Client: The site on pseudoazurin, a copper-containing electron carrier, features a loop proline beside a histidine. How does my 91-residue minibinder meet it?

The target: MAEGTVHEVQMLNKHPDDKKKKNVFMPDIVRAMPGDTIRFVSVDKGHNSVSDKNMMPEGAEGWESKLSKDFEVTLTVEGTYGYYCTPHRSLGMVGLILVGDPSSNYEACKAAKQKGKAKKVYKDIFERADAMLAAEG

The starting binder: MNLSRAEKREIVRRGRRDPEFALRFFQKMPREDQKTVKAILQMTDEAFANFKASMTPEEREEYSVKIMMWRVLIREARAGNSGLLNAAMSQ

Consultant: The structures and every effect on binding here are computed judgments of the interface, not measurements. That proline, the target's Pro87, lies against binder Thr36, Met43 and Phe51. Binder Glu32 forms salt bridges with target Arg89 and Lys115, and binder Lys35 with target Glu64. Binder Asn50 and Ser54 add hydrogen bonds, while Met55 rests on the target's Leu91.

Client: Trial 1 gives the binder glutamine in place of Asn50, serine in place of Ala53 and alanine in place of Ser54. What happens?

Consultant: It scores far below the reference, meaning the best design so far, here the start. No reliable pose emerges. In helix 4, Asn50 hydrogen-bonds to target Asn13 and Asn23, and Ser54 to Asn23. Lengthening one and removing the other's hydroxyl may disrupt that network.

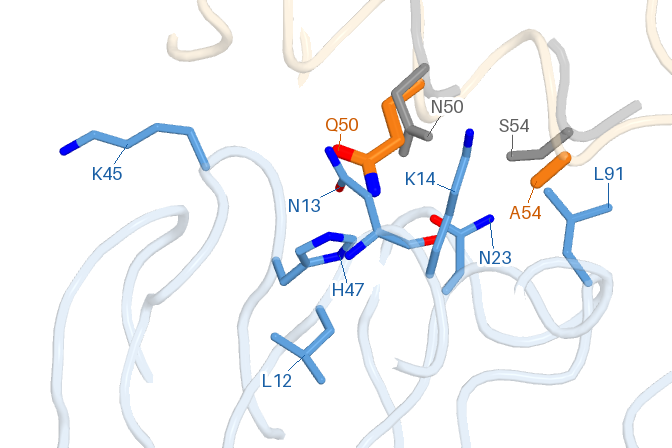
Glutamine in place of Asn50 and alanine in place of Ser54, overlaid on the reference pose near target Asn13 and Asn23, with old side chains gray, new ones orange and target residues blue. Each close-up shows one of several predicted models, with close polar atoms joined by dashes; the text goes by what most predictions agree on, which may be fewer bonds.

Client: Trial 2 has glutamine in place of Glu32, asparagine in place of Thr36 and aspartate in place of Ala53.

Consultant: The modelled interface deteriorates sharply, leaving the pose uncertain. Neutral glutamine cannot keep Glu32's salt bridges, and asparagine may disturb Thr36's hydrogen bond to the target's Thr86 backbone. Either could loosen helix 3.

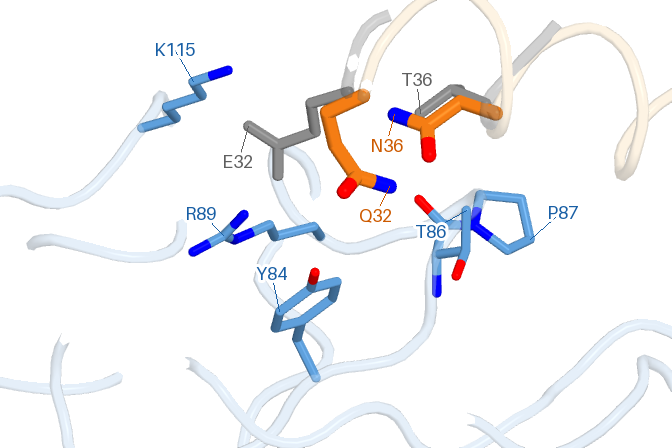
Glutamine in place of Glu32 and asparagine in place of Thr36, overlaid near target Thr86 and Arg89.

Client: Trial 3 uses asparagine in place of Asp18, alanine in place of Val37, leucine in place of Phe51 and valine in place of Ile74.

Consultant: It scores far above the start and becomes the reference. Only position 51 steadily touches the target: phenylalanine meets Pro87 and His88, leucine just His88. Binder Met43, Ser54 and Glu59 gain packing against target Gly46, Lys22 and Leu91 respectively, though binder Thr36 leaves Pro87 and Asn50 loses its Asn23 bond. The smaller leucine may let the binder settle differently, but the other edits could contribute.

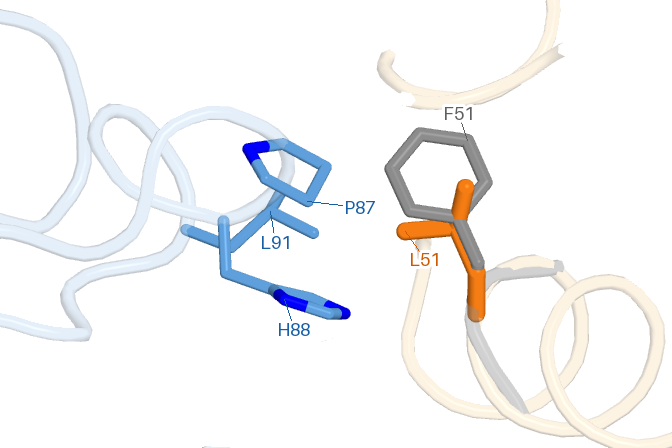
Leucine in place of Phe51, beside target Pro87, His88 and Leu91.

Client: What about trial 4, with aspartate in place of Glu32, valine in place of Ile40 and methionine in place of Ala47?

Consultant: It scores about level, so the reference stays. Asp32 keeps the salt bridges, suggesting a shorter acid can serve. Val40 largely withdraws from target Pro87, while Met47 spreads over target Lys45, Gly46 and Leu67. Gains and losses may cancel.

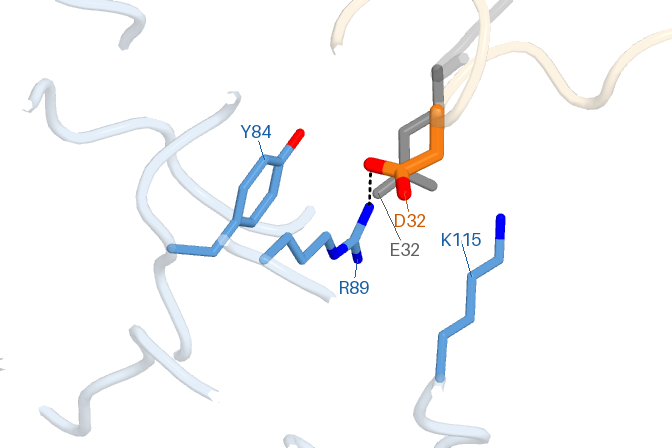
Aspartate in place of Glu32, near target Arg89 and Lys115.

Client: Trial 5 puts proline in place of Glu32, phenylalanine in place of Leu51 and isoleucine in place of Ser54.

Consultant: This scores far below the reference, with no dependable placement. Proline removes the charge facing target Arg89 and may strain helix 3, while isoleucine lacks the hydroxyl that bonds to target Asn23. The restored phenylalanine cannot be judged separately.

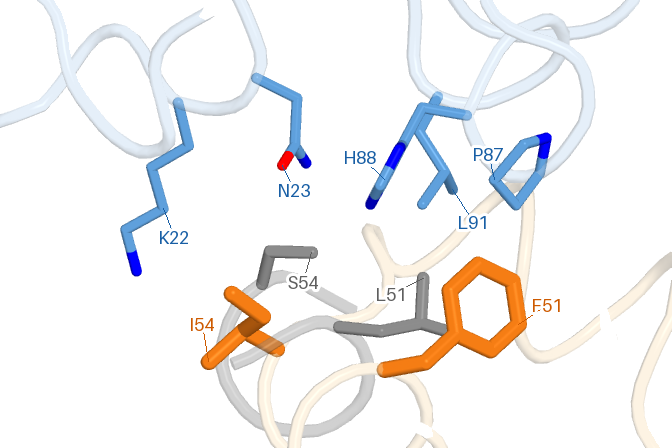
Isoleucine in place of Ser54 and phenylalanine in place of Leu51, overlaid near target Asn23 and His88.

Client: Trial 6 brings asparagine in place of Arg14, methionine in place of Ile40, arginine in place of Ala49 and alanine in place of Gly83.

Consultant: The modelled interface deteriorates greatly. Met40 meets target Pro87 as isoleucine does, and the other edited positions make no steady contact. Binder Tyr63 loses its hydrogen bond to the Pro87 backbone, which may matter, but the contacts don't reveal which edit is responsible.

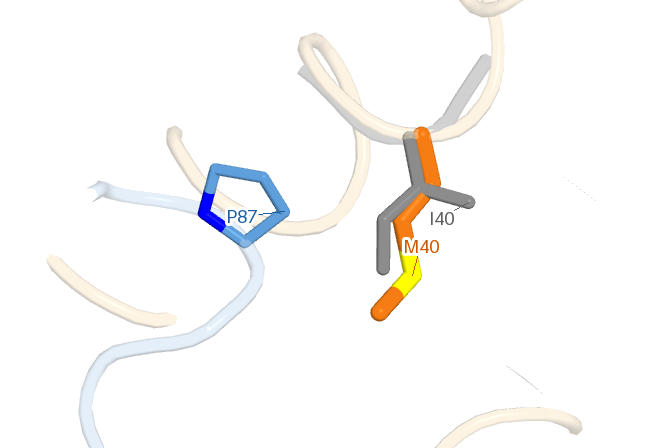
Methionine in place of Ile40, beside target Pro87.

Client: And trial 7, with glycine in place of Asp33, phenylalanine in place of Lys35 and tyrosine in place of Leu51?

Consultant: It scores far below the reference, and its pose is unresolved. Phenylalanine cannot replace Lys35's salt bridge to target Glu64. Glycine may destabilize helix 3, and tyrosine may crowd target His88.

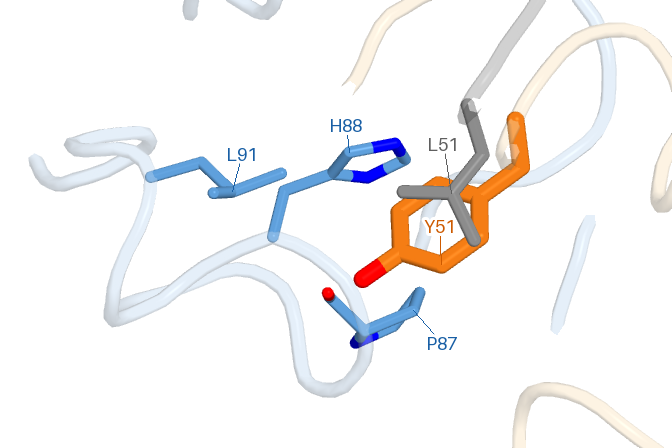
Tyrosine in place of Leu51, overlaid near target Pro87, His88 and Leu91.

Client: Trial 8 has proline in place of Asn50, histidine in place of Leu51 and aspartate in place of Ala53.

Consultant: The modelled interface deteriorates severely, with no trustworthy pose. In the reference, Asn50 lies against target Asn13 and Leu51 against target His88. Proline lacks a backbone amide hydrogen and could distort helix 4, unsettling both.

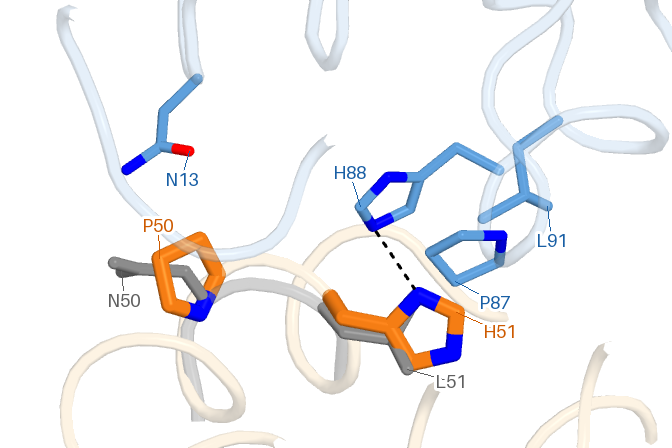
Histidine in place of Leu51 and proline in place of Asn50, near target Asn13 and His88.

Client: Trial 9 takes tyrosine in place of Glu32, threonine in place of Ala47 and threonine in place of Glu59.

Consultant: That combination scores far below the reference and cannot be placed reliably. It removes the acid paired with target Arg89 and Lys115, plus the helix 5 acid paired with target Lys117. Lost charge complementarity is a plausible cause.

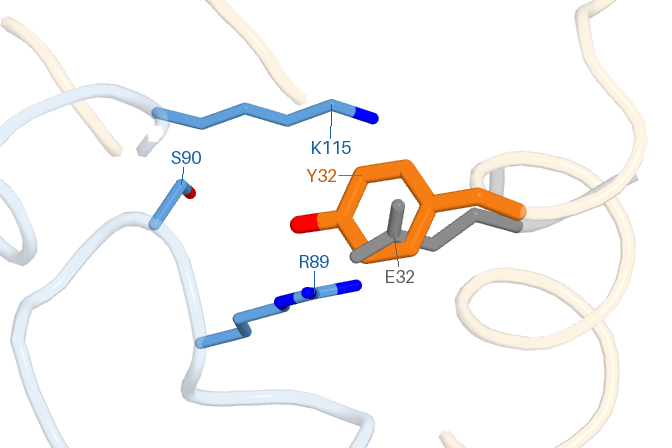
Tyrosine in place of Glu32, overlaid near target Arg89 and Lys115.

Client: Trial 10 combines glutamine in place of Glu32, asparagine in place of Asp33, arginine in place of Lys35 and leucine in place of Met43.

Consultant: The modelled interface deteriorates sharply. Gln32 trades salt bridges for hydrogen bonds to target Tyr84 and Arg89. Arg35, though still positive, loses target Glu64, and Leu43 meets target Leu67 instead of Pro87. Conservative edits can still change partners.

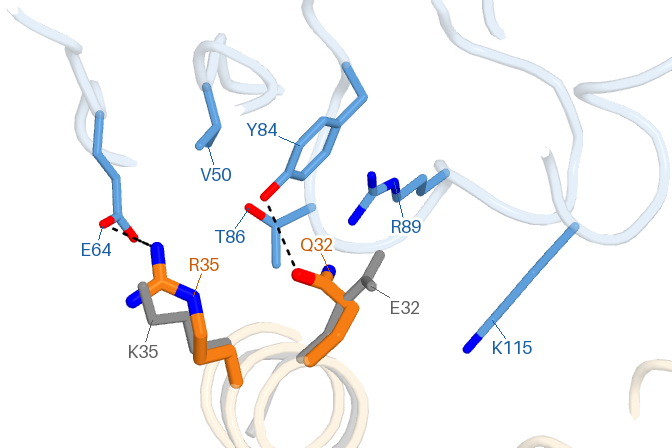
Glutamine in place of Glu32 and arginine in place of Lys35, near target Glu64, Tyr84 and Arg89.

Client: Trial 11 has aspartate in place of Glu32, leucine in place of Lys35, proline in place of Glu59 and phenylalanine in place of Tyr63.

Consultant: It scores far below the reference, without a credible pose. Phenylalanine lacks the hydroxyl of Tyr63, which bonds to the target's Pro87 backbone and Ser90. The charges facing target Glu64 and Lys117 also disappear. Asp32, tolerated in trial 4, seems the least likely cause.

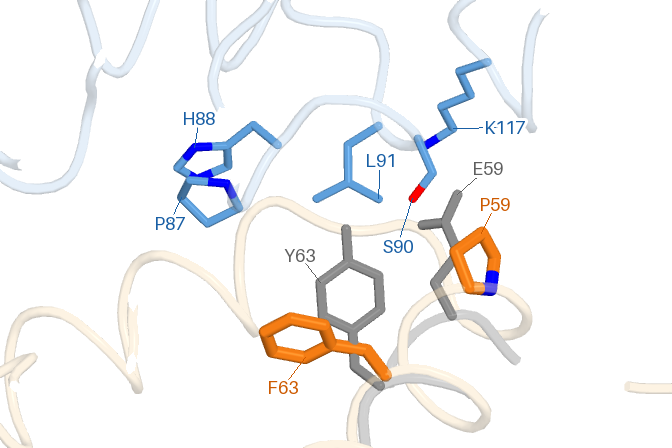
Phenylalanine in place of Tyr63 and proline in place of Glu59, overlaid near target Pro87, Ser90 and Lys117.

Client: Trial 12 uses alanine in place of Asp33, serine in place of Leu51, tyrosine in place of Ala53 and alanine in place of Ser54.

Consultant: Here the modelled interface deteriorates heavily, and the binder's position is uncertain. Serine offers target His88 little nonpolar surface, and Ala54 cannot keep the side-chain bond to target Asn23. Both may undermine helix 4's fit.

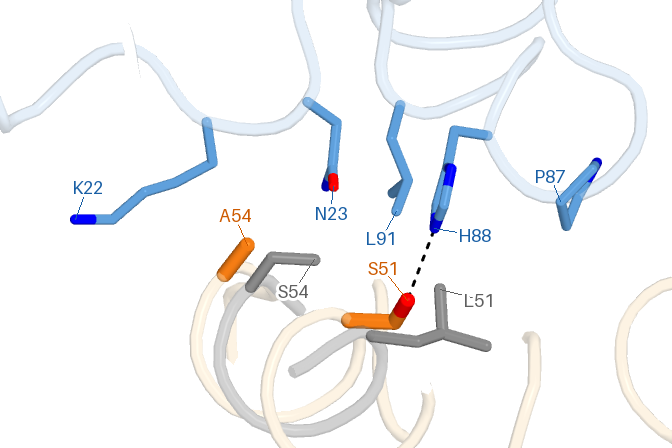
Alanine in place of Ser54 and serine in place of Leu51, near target Asn23 and His88.

Client: How does trial 13 fare, with valine in place of Ala39, methionine in place of Gln42 and aspartate in place of Asn50?

Consultant: It scores below the reference, a plain but less drastic drop. Val39 keeps target Thr86 and adds Leu67, which position 42 stops brushing. Asp50 only grazes target Asn13, binder Thr36 loses its backbone bond, and Ser54 leaves target Lys22. The added packing apparently fails to compensate.

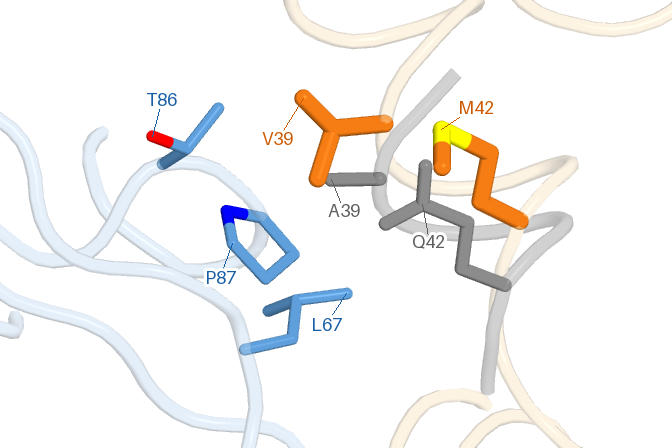
Valine in place of Ala39 and methionine in place of Gln42, near target Leu67 and Thr86.

Client: Trial 14 brings serine in place of Lys35, serine in place of Thr36, leucine in place of Ala53 and methionine in place of Tyr63.

Consultant: The modelled interface deteriorates greatly. The serines lose the bridge to target Glu64 and the bond to Thr86. Met63 makes no steady contact, and binder Glu59 releases target Leu91 and Lys117, suggesting that helix 5 loses its hold.

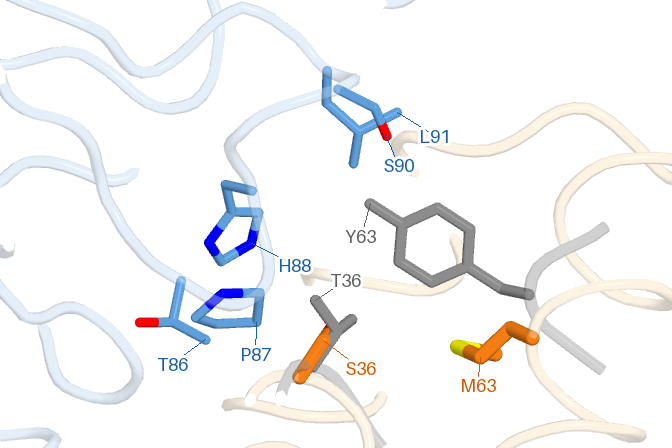
Methionine in place of Tyr63 and serine in place of Thr36, near target Thr86, Pro87 and Ser90.

Client: Trial 15 has methionine in place of Gln42, tyrosine in place of Leu51, aspartate in place of Glu59 and histidine in place of Tyr63.

Consultant: This variant scores far below the reference. Tyr51 shifts from target His88 to Pro87. Asp59 merely skims target Leu91 and Lys117, and His63 hardly reaches target Ser90, so both may be too short.

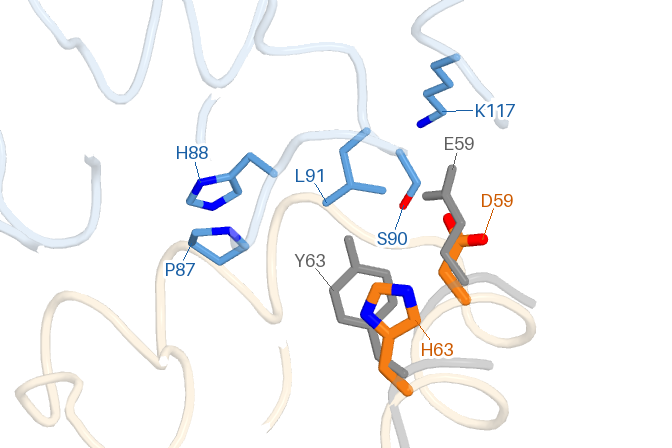
Histidine in place of Tyr63 and aspartate in place of Glu59, near target Ser90, Leu91 and Lys117.

Client: Trial 16 puts glutamate in place of Asp33, tyrosine in place of Met43, isoleucine in place of Ala47 and lysine in place of Glu59.

Consultant: The modelled interface deteriorates steeply, and no pose is convincing. The bulkier residues may crowd target Gly46 and Pro87, where flexible Met43 fits, while Lys59 would face a like charge in target Lys117.

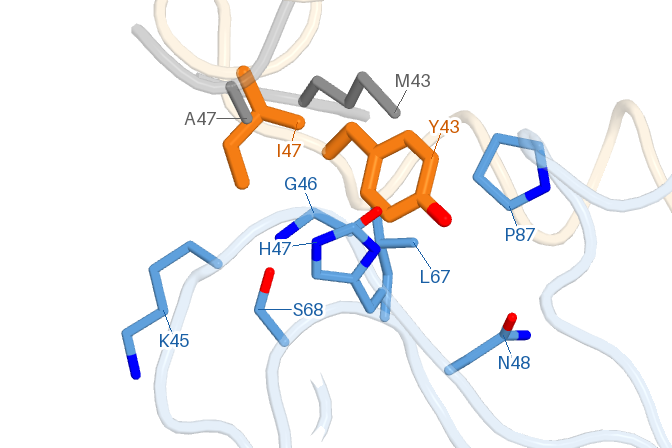
Tyrosine in place of Met43 and isoleucine in place of Ala47, overlaid near target Lys45, Gly46 and Pro87.

Client: And trial 17, with threonine in place of Ala47, isoleucine in place of Leu51 and leucine in place of Met55?

Consultant: It scores far below the reference, with its placement in doubt. Threonine and isoleucine branch near the backbone, which may suit helix 4 poorly, and leucine may not match Met55's reach to target Leu91.

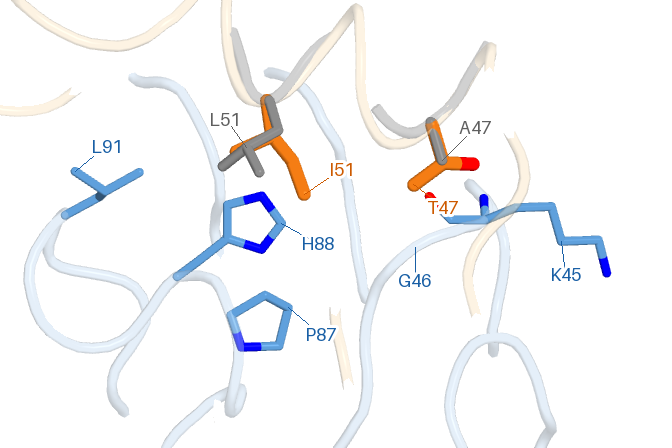
Isoleucine in place of Leu51 and threonine in place of Ala47, overlaid near target Lys45 and His88.

Client: Trial 18 has glutamate in place of Ala47, serine in place of Asn50 and methionine in place of Leu51.

Consultant: The modelled interface improves, making this the reference. Where alanine only brushes target Lys45 and Gly46, Glu47 lies against them and hydrogen-bonds to target Ser68. Ser50 turns packing on target Asn13 into a hydrogen bond, while Met51 only grazes target Pro87, His88 and Leu91. Binder Ala39 gains contact with Pro87. These gains seem to outweigh losing Lys35's salt bridge, Thr36's backbone bond and Glu32's packing on target Arg89, though no edit is isolated.

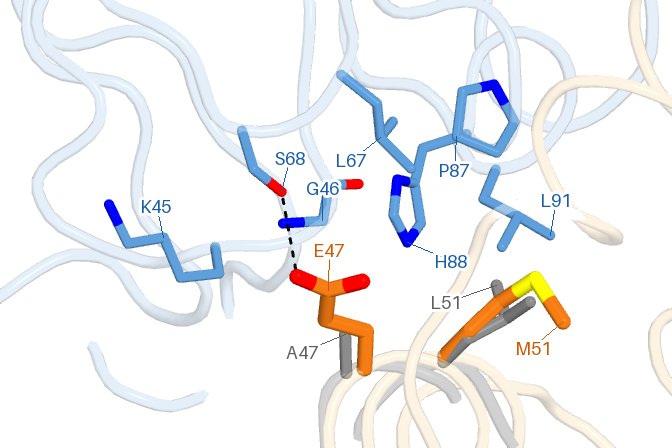
Glutamate in place of Ala47 and methionine in place of Leu51, near target Lys45, Ser68 and His88.

Client: Trial 19 uses asparagine in place of Gln42, glutamine in place of Ser54 and leucine in place of Tyr63.

Consultant: It scores far below the new reference and yields no reliable pose. Glutamine may be too long beside target Lys22 and Asn23, and leucine cannot supply Tyr63's hydrogen bonds.

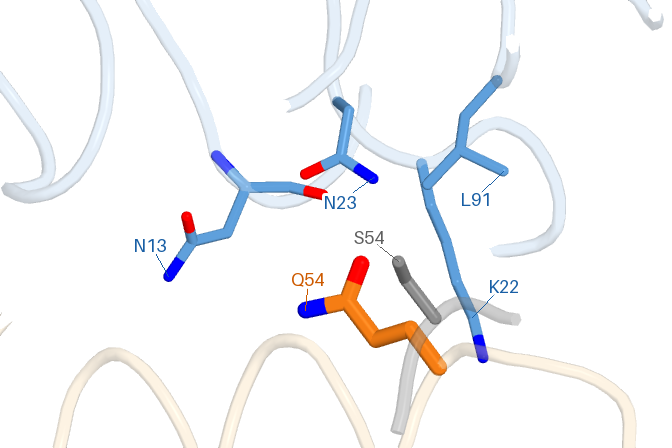
Glutamine in place of Ser54, overlaid near target Lys22 and Asn23.

Client: Which design is best overall?

Consultant: The one from trial 18, which scores far above the start and has a confidently predicted interface. It carries Asn18, Ala37 and Val74 from trial 3, plus Glu47, Ser50 and Met51.

Its sequence: MNLSRAEKREIVRRGRRNPEFALRFFQKMPREDQKTAKAILQMTDEEFASMKASMTPEEREEYSVKIMMWRVLVREARAGNSGLLNAAMSQ

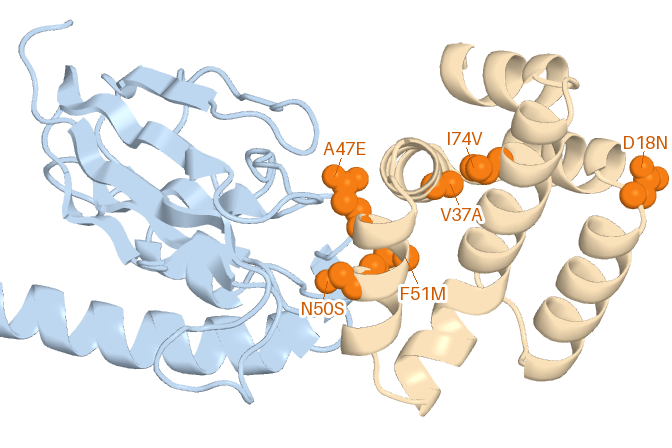
The whole final complex, with the target pale blue, the binder pale orange and side chains that differ from the start as orange spheres.

Client: What does this target want from a binder?

Consultant: The predictions favor nonpolar cover for the target's Pro87 and Leu91, supplied by binder Ala39, Met43 and Met55. They favor tyrosine at 63, whose ring meets Leu91 while its hydroxyl can bond to the target's Pro87 backbone and Ser90. Around these, they favor an acid at 32 facing target Arg89, glutamate at 59 against Leu91, and glutamate at 47 reaching target Ser68. Small hydrogen-bonding residues at 50 and 54 suit target Asn13 and Asn23, and the improved designs have leucine or methionine at 51.

They disfavor removing the acids at 32 or 59, replacing Ser54 or Tyr63, and putting proline in the contacting helices. Because every trial changes several residues together, each of these preferences remains an inference.